Fitting a Nanobody to a PemK/MazF Family Toxin, One Mutation at a Time

The target is a type II toxin-antitoxin system PemK/MazF family toxin from Thermoplasmata, and the binder is a nanobody. Residues are numbered sequentially along each chain.

Target sequence: MIIENLQIWSADVWFEEGTQSKPRPVIVVDSVSYSILQLTSKTEREGYVIKDWEKAGLRKPSVIRTDRLVILRESDFKDYVGTLTERDVEGFLTYLRSNPPYH

Starting nanobody sequence: QVQLVESGGGLVQAGGSLRLSCAASGSTSSIFESGWYRQAPGKERELVAAILVESGITYYADSVKGRFTISRDNAKNTVYLQMNSLKPEDTAVYYCAAARGILSTIYWGQGTQVTVSS

The structures and the outcomes described here were all computed: each effect is a structure prediction model's judgement of the interface, and no experiment has confirmed any of them.

The first mutant carried F32L, in the nanobody's CDR1, and the mutation was expected to hurt badly. F32 had only light contact with N5 and L6 of the target, yet with L32 the model no longer settled on a confident way of docking the two proteins. Leucine is also hydrophobic but lacks the flat aromatic ring, which may be what this spot needs. F32 was kept.

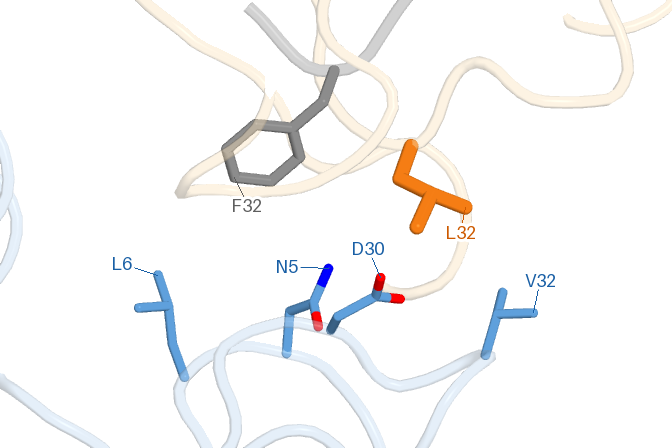
F32L near target residues N5 and L6, with the old side chain in gray, the new one in orange and the target's residues in blue. Each close-up shows one of several predicted models, with close polar atoms joined by dashes; the description keeps to bonds found in a majority of the models.

Next came I102R, in CDR3. This too was expected to hurt badly. I102 packed against L6, V29 and L93 of the target, while its backbone hydrogen-bonded to the target's R97. The arginine mutant gave no dependable docked structure. A likely reason is that a long, charged side chain is poorly suited to a greasy patch, so the best design so far was still the starting one.

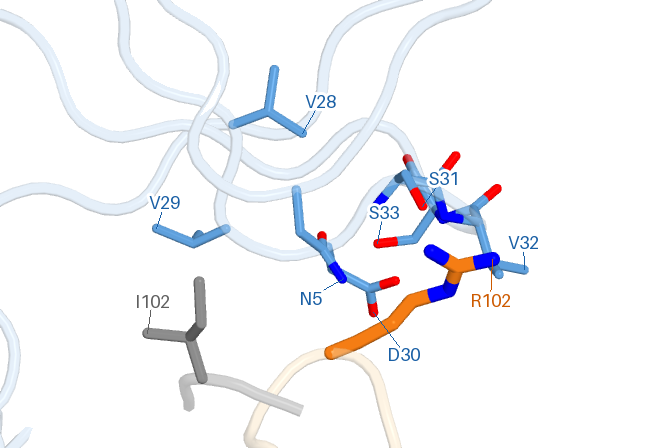
I102R laid onto the earlier design's pose, near target residues V28, V29 and D30.

Y59F changed a CDR2 residue by removing a single hydroxyl group, and it was expected to hurt. Y59 had packed on E90, L93, T94 and R97 of the target; F59 packed on V89, E90 and L93 instead. S104 of the nanobody gained a hydrogen bond to the target's D30, but I102 lost its backbone hydrogen bond to R97. The tyrosine's polar end may suit the neighborhood of T94 and R97 better than a bare ring. Y59 stayed.

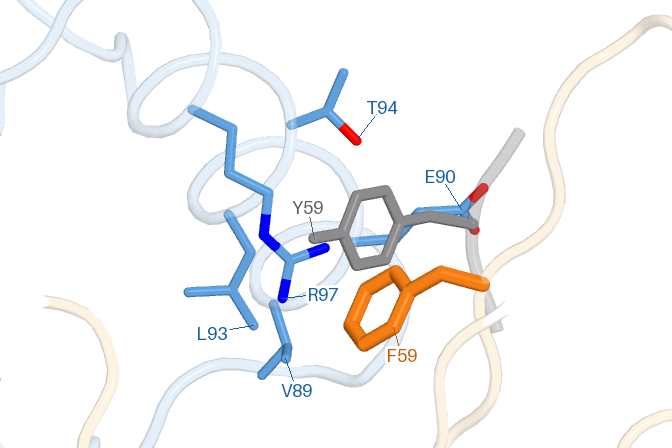
Y59F beside target residues E90, L93, T94 and R97.

At the same position, Y59W was also expected to hurt. W59 formed a hydrogen bond to the target's T94 and still packed on T94 and R97, but contact with E90 and L93 was gone. Elsewhere, the backbone of R100 gained a hydrogen bond to N5, while that of I102 again lost its bond to R97. Tryptophan's greater bulk probably fits less well here than tyrosine, and the mutation was dropped.

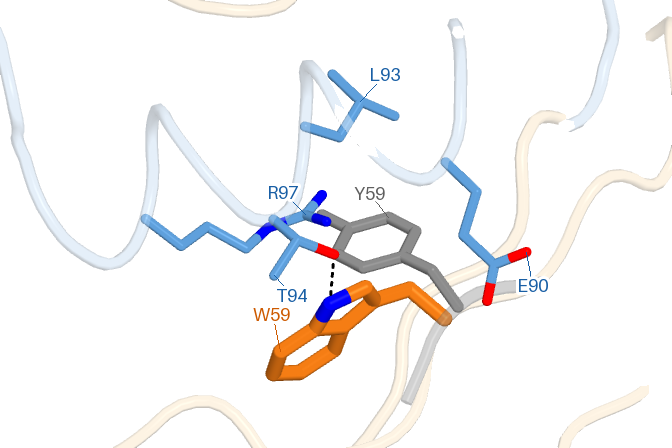
Y59W beside target residues E90, L93, T94 and R97.

L52F, in CDR2, was expected to hurt badly. L52 packed on L93, a leucine in one of the target's helices. Phenylalanine is hydrophobic as well, but the model could not place the mutant on the target with confidence. Since greasiness was preserved, the larger, rigid ring may simply have been the wrong size. L52 was retained.

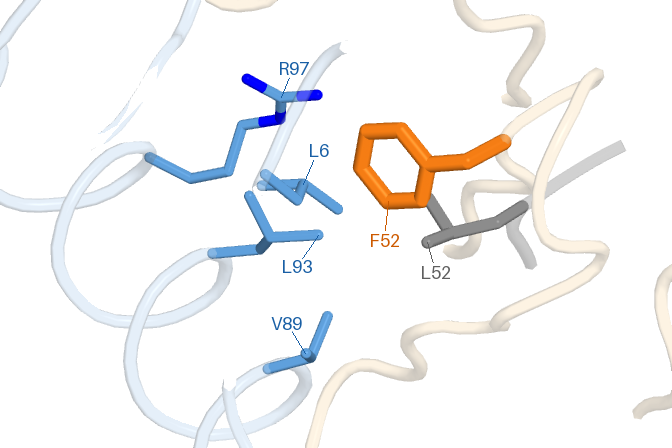
L52F near target residues V89, L93 and R97.

L52N tried a polar side chain at that same position, and a large loss was expected once more. The packing on L93 had no confident replacement, because the predicted complex itself became unreliable. Asparagine's polar amide is a poor match for a leucine neighbor, which is a plausible reason for the loss. The best design so far did not change.

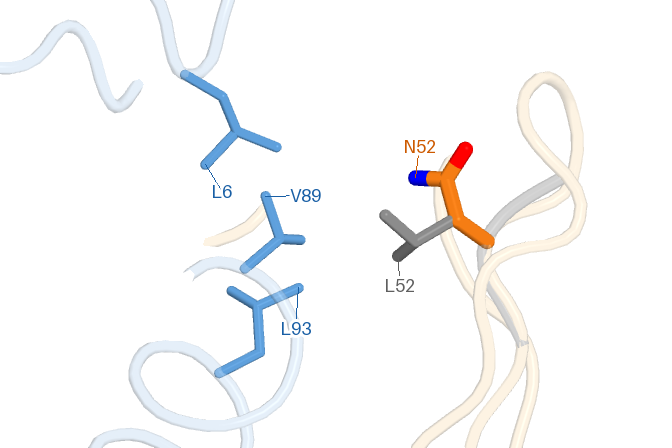
L52N laid onto the earlier design's pose, near target residues L6, V89 and L93.

I102Q returned to CDR3 with a side chain that was polar but uncharged. It was expected to hurt badly, just as arginine had been. Again the contacts of I102 with L6, V29 and L93 gave way to an uncertain pose. Glutamine carries no charge, so polarity alone may be enough to spoil this hydrophobic site. The isoleucine remained.

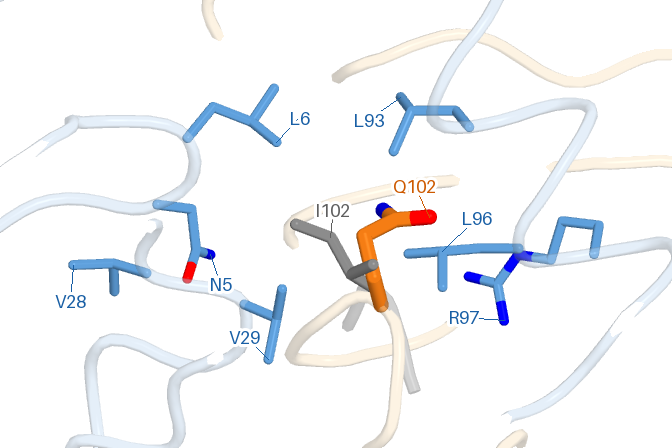
I102Q near target residues L6, V29, L93 and R97.

F32M put a flexible, hydrophobic side chain in place of the CDR1 phenylalanine, and it was expected to hurt badly. The original ring only grazed N5 and L6, but the methionine mutant, like the leucine one, had no trustworthy docked structure. Both replacements were hydrophobic and neither was aromatic, which again suggests that the ring matters. F32 was kept.

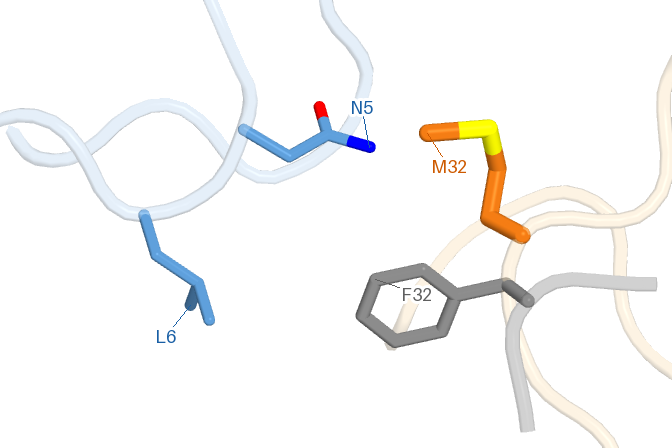
F32M near target residues N5 and L6.

A99T, in CDR3, was expected to make almost no difference. Both A99 and T99 had only marginal contact with the target's R97. The one listed gain was elsewhere, where L103 of the nanobody now packed on the target's Y102. A residue with so little contact may tolerate a modest change in size and polarity. With no clear benefit, A99 stayed in the best design so far.

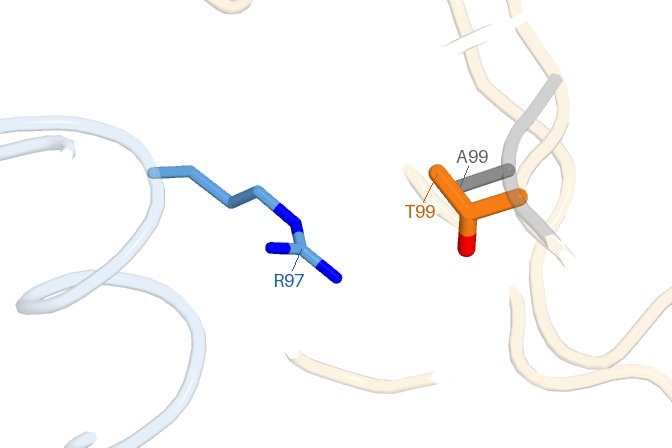
A99T near target residue R97.

E33Q removed a negative charge from CDR1 while keeping nearly the same side-chain shape, and it was expected to hurt badly. E33 had formed a salt bridge with the target's R97. Glutamine cannot form one, and the mutant lost its confident pose. The missing charge is the most likely reason, given how similar the two side chains are in size. E33 was kept.

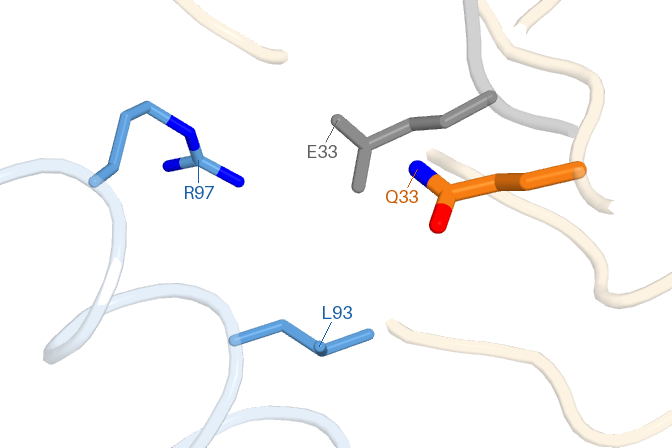
E33Q near target residues L93 and R97.

G101S, in CDR3, was expected to leave the design about where it was. G101 had slight contact with R97, whereas S101 packed on the target's D30. The new contact brought no clear predicted gain, and the contacts do not show why. The glycine was retained.

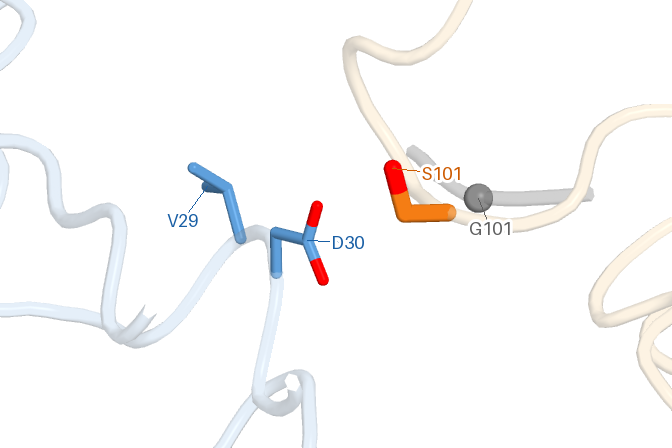
G101S near target residues V29 and D30.

I102V shortened the central CDR3 side chain by one carbon, and it was expected to help greatly. V102 kept the packing on L6, V29 and L93 and added F92. Its backbone still hydrogen-bonded to R97, and the backbones of both V102 and L103 now formed hydrogen bonds with that of V29. The slightly smaller side chain may let the loop settle closer while staying hydrophobic. I102V was carried forward, making this mutant the best design so far.

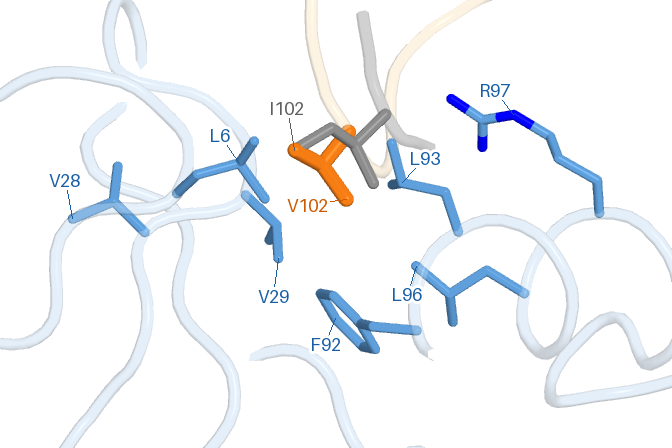
I102V near target residues L6, V29, F92, L93 and R97.

Built on that design, I57W enlarged a CDR2 side chain and was expected to hurt. I57 packed on E86, V89 and E90, all in a target helix; W57 kept E86 and V89 but lost E90. The bulkier ring system may fit less neatly along this stretch than the compact isoleucine. I57 was kept, along with V102.

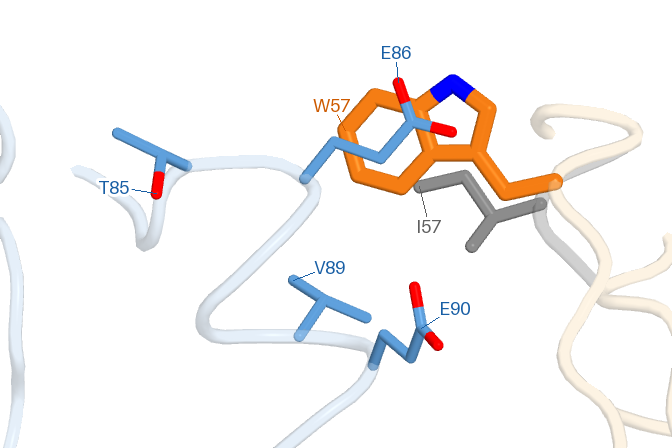
I57W near target residues E86, V89 and E90.

G101A added a single methyl group next to V102, and it was expected to help. G101 had only brushed N5, V29 and R97, while A101 packed on D30. In exchange, V102 no longer packed on L93. The contacts do not fully explain the gain: S101 had also packed on D30, in the earlier I102 design, without a clear benefit. G101A was carried forward together with I102V.

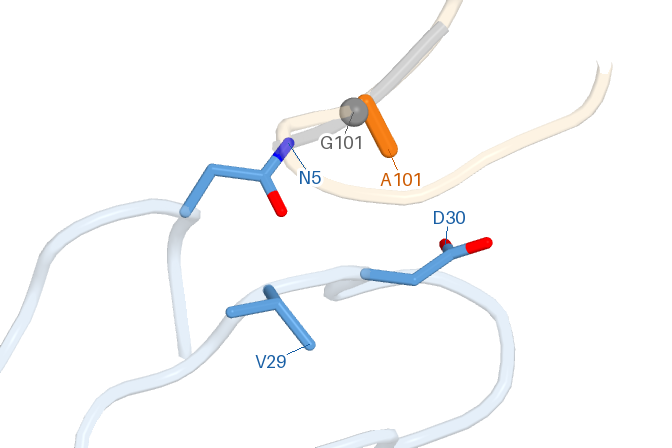
G101A near target residues N5, V29 and D30.

Y59S cut the CDR2 tyrosine down to a very small side chain, and it was expected to hurt badly. In the best design so far, Y59 packed on E90, L93, T94 and R97 and hydrogen-bonded to R97. S59 kept only E90. Losses spread further: I57 no longer packed on E90, L103 no longer packed on L37, and the backbone of V102 lost its hydrogen bond to R97, although V102 regained L93. Serine has a hydroxyl but no ring, so it is probably too small to cover this surface. Y59 remained.

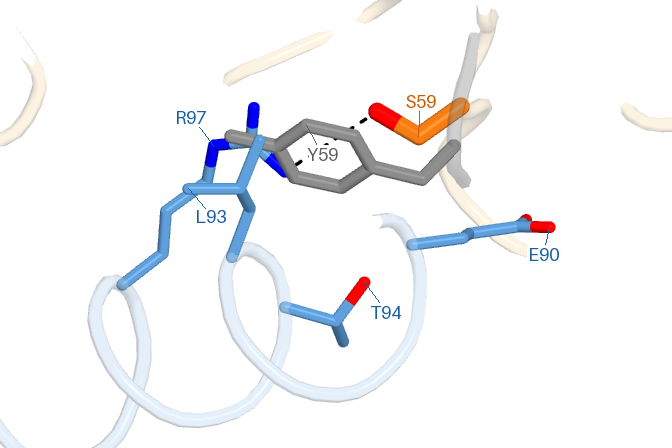
Y59S beside target residues E90, L93, T94 and R97.

L103R placed a positive charge in CDR3, and it was expected to hurt badly. L103 packed on V29, L37, L96 and P101 of the target, and its backbone hydrogen-bonded with that of V29. With arginine there, the model found no arrangement it could trust. Charge is a likely problem among such hydrophobic neighbors. L103 was kept.

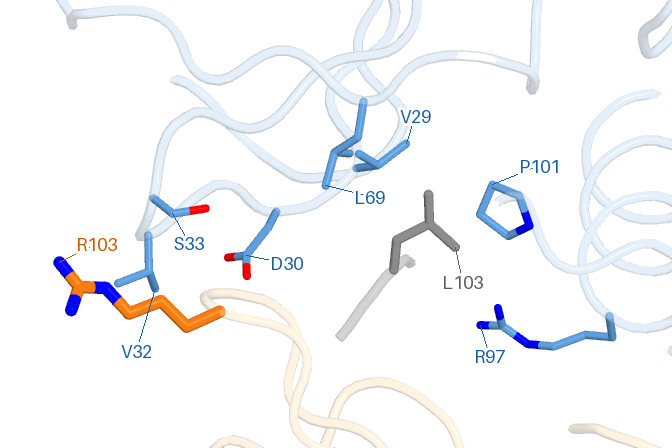
L103R laid onto the earlier design's pose, near target residues V29, D30, L69 and P101.

L103D tested the opposite charge at the same place, and it too was expected to hurt badly. The same hydrophobic contacts were at stake, and again no confident complex emerged. Because aspartate is shorter than arginine and opposite in sign, charge itself seems a better explanation than length or sign. The mutation was not carried forward.

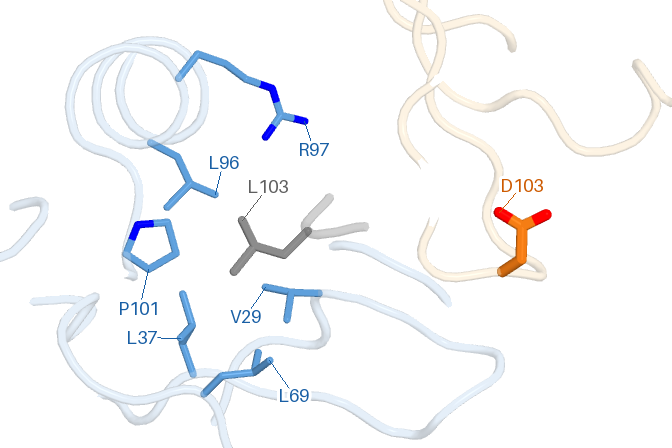
L103D laid onto the earlier design's pose, near target residues V29, L37, L96 and P101.

The best design overall was therefore the starting nanobody with I102V and G101A, and its predicted improvement over the start was large.

Final nanobody sequence: QVQLVESGGGLVQAGGSLRLSCAASGSTSSIFESGWYRQAPGKERELVAAILVESGITYYADSVKGRFTISRDNAKNTVYLQMNSLKPEDTAVYYCAAARAVLSTIYWGQGTQVTVSS

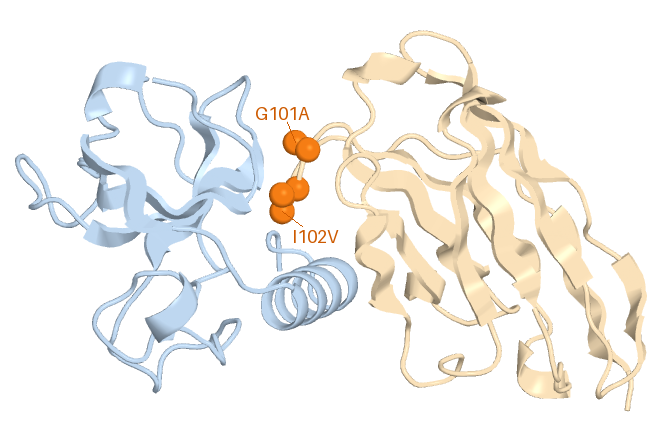
The whole final complex, with the target in pale blue, the nanobody in pale orange, and the side chains that differ from the start, A101 and V102, as orange spheres.

For this target, the predictions favor a nanobody that joins a hydrophobic CDR3 to a few well-matched polar contacts around R97. Position 102 wants a compact hydrophobic side chain facing L6, V29 and F92: valine was favored over isoleucine, while arginine and glutamine were strongly disfavored. Position 103 wants to keep its leucine against V29, L37, L96 and P101, and charge of either sign is best avoided. At 101, alanine was favored over glycine once V102 was in place; serine was roughly neutral in the earlier design, so the two were not compared on equal terms.

In CDR1, the predictions favor a negative charge at 33 to pair with R97, and an aromatic ring at 32 near N5 and L6, even though its contacts looked slight at the start. In CDR2, position 52 favors leucine against L93, with neither a larger ring nor a polar amide tolerated. Position 57 favors isoleucine over bulky tryptophan beside E86, V89 and E90. Position 59 favors tyrosine, which combines a ring with a hydroxyl near E90, L93, T94 and R97; phenylalanine and tryptophan were worse, and serine much worse. Position 99 seems more forgiving, though only threonine was tried there. L47, in the framework, also packs on R97, but it was never varied, so its importance remains open.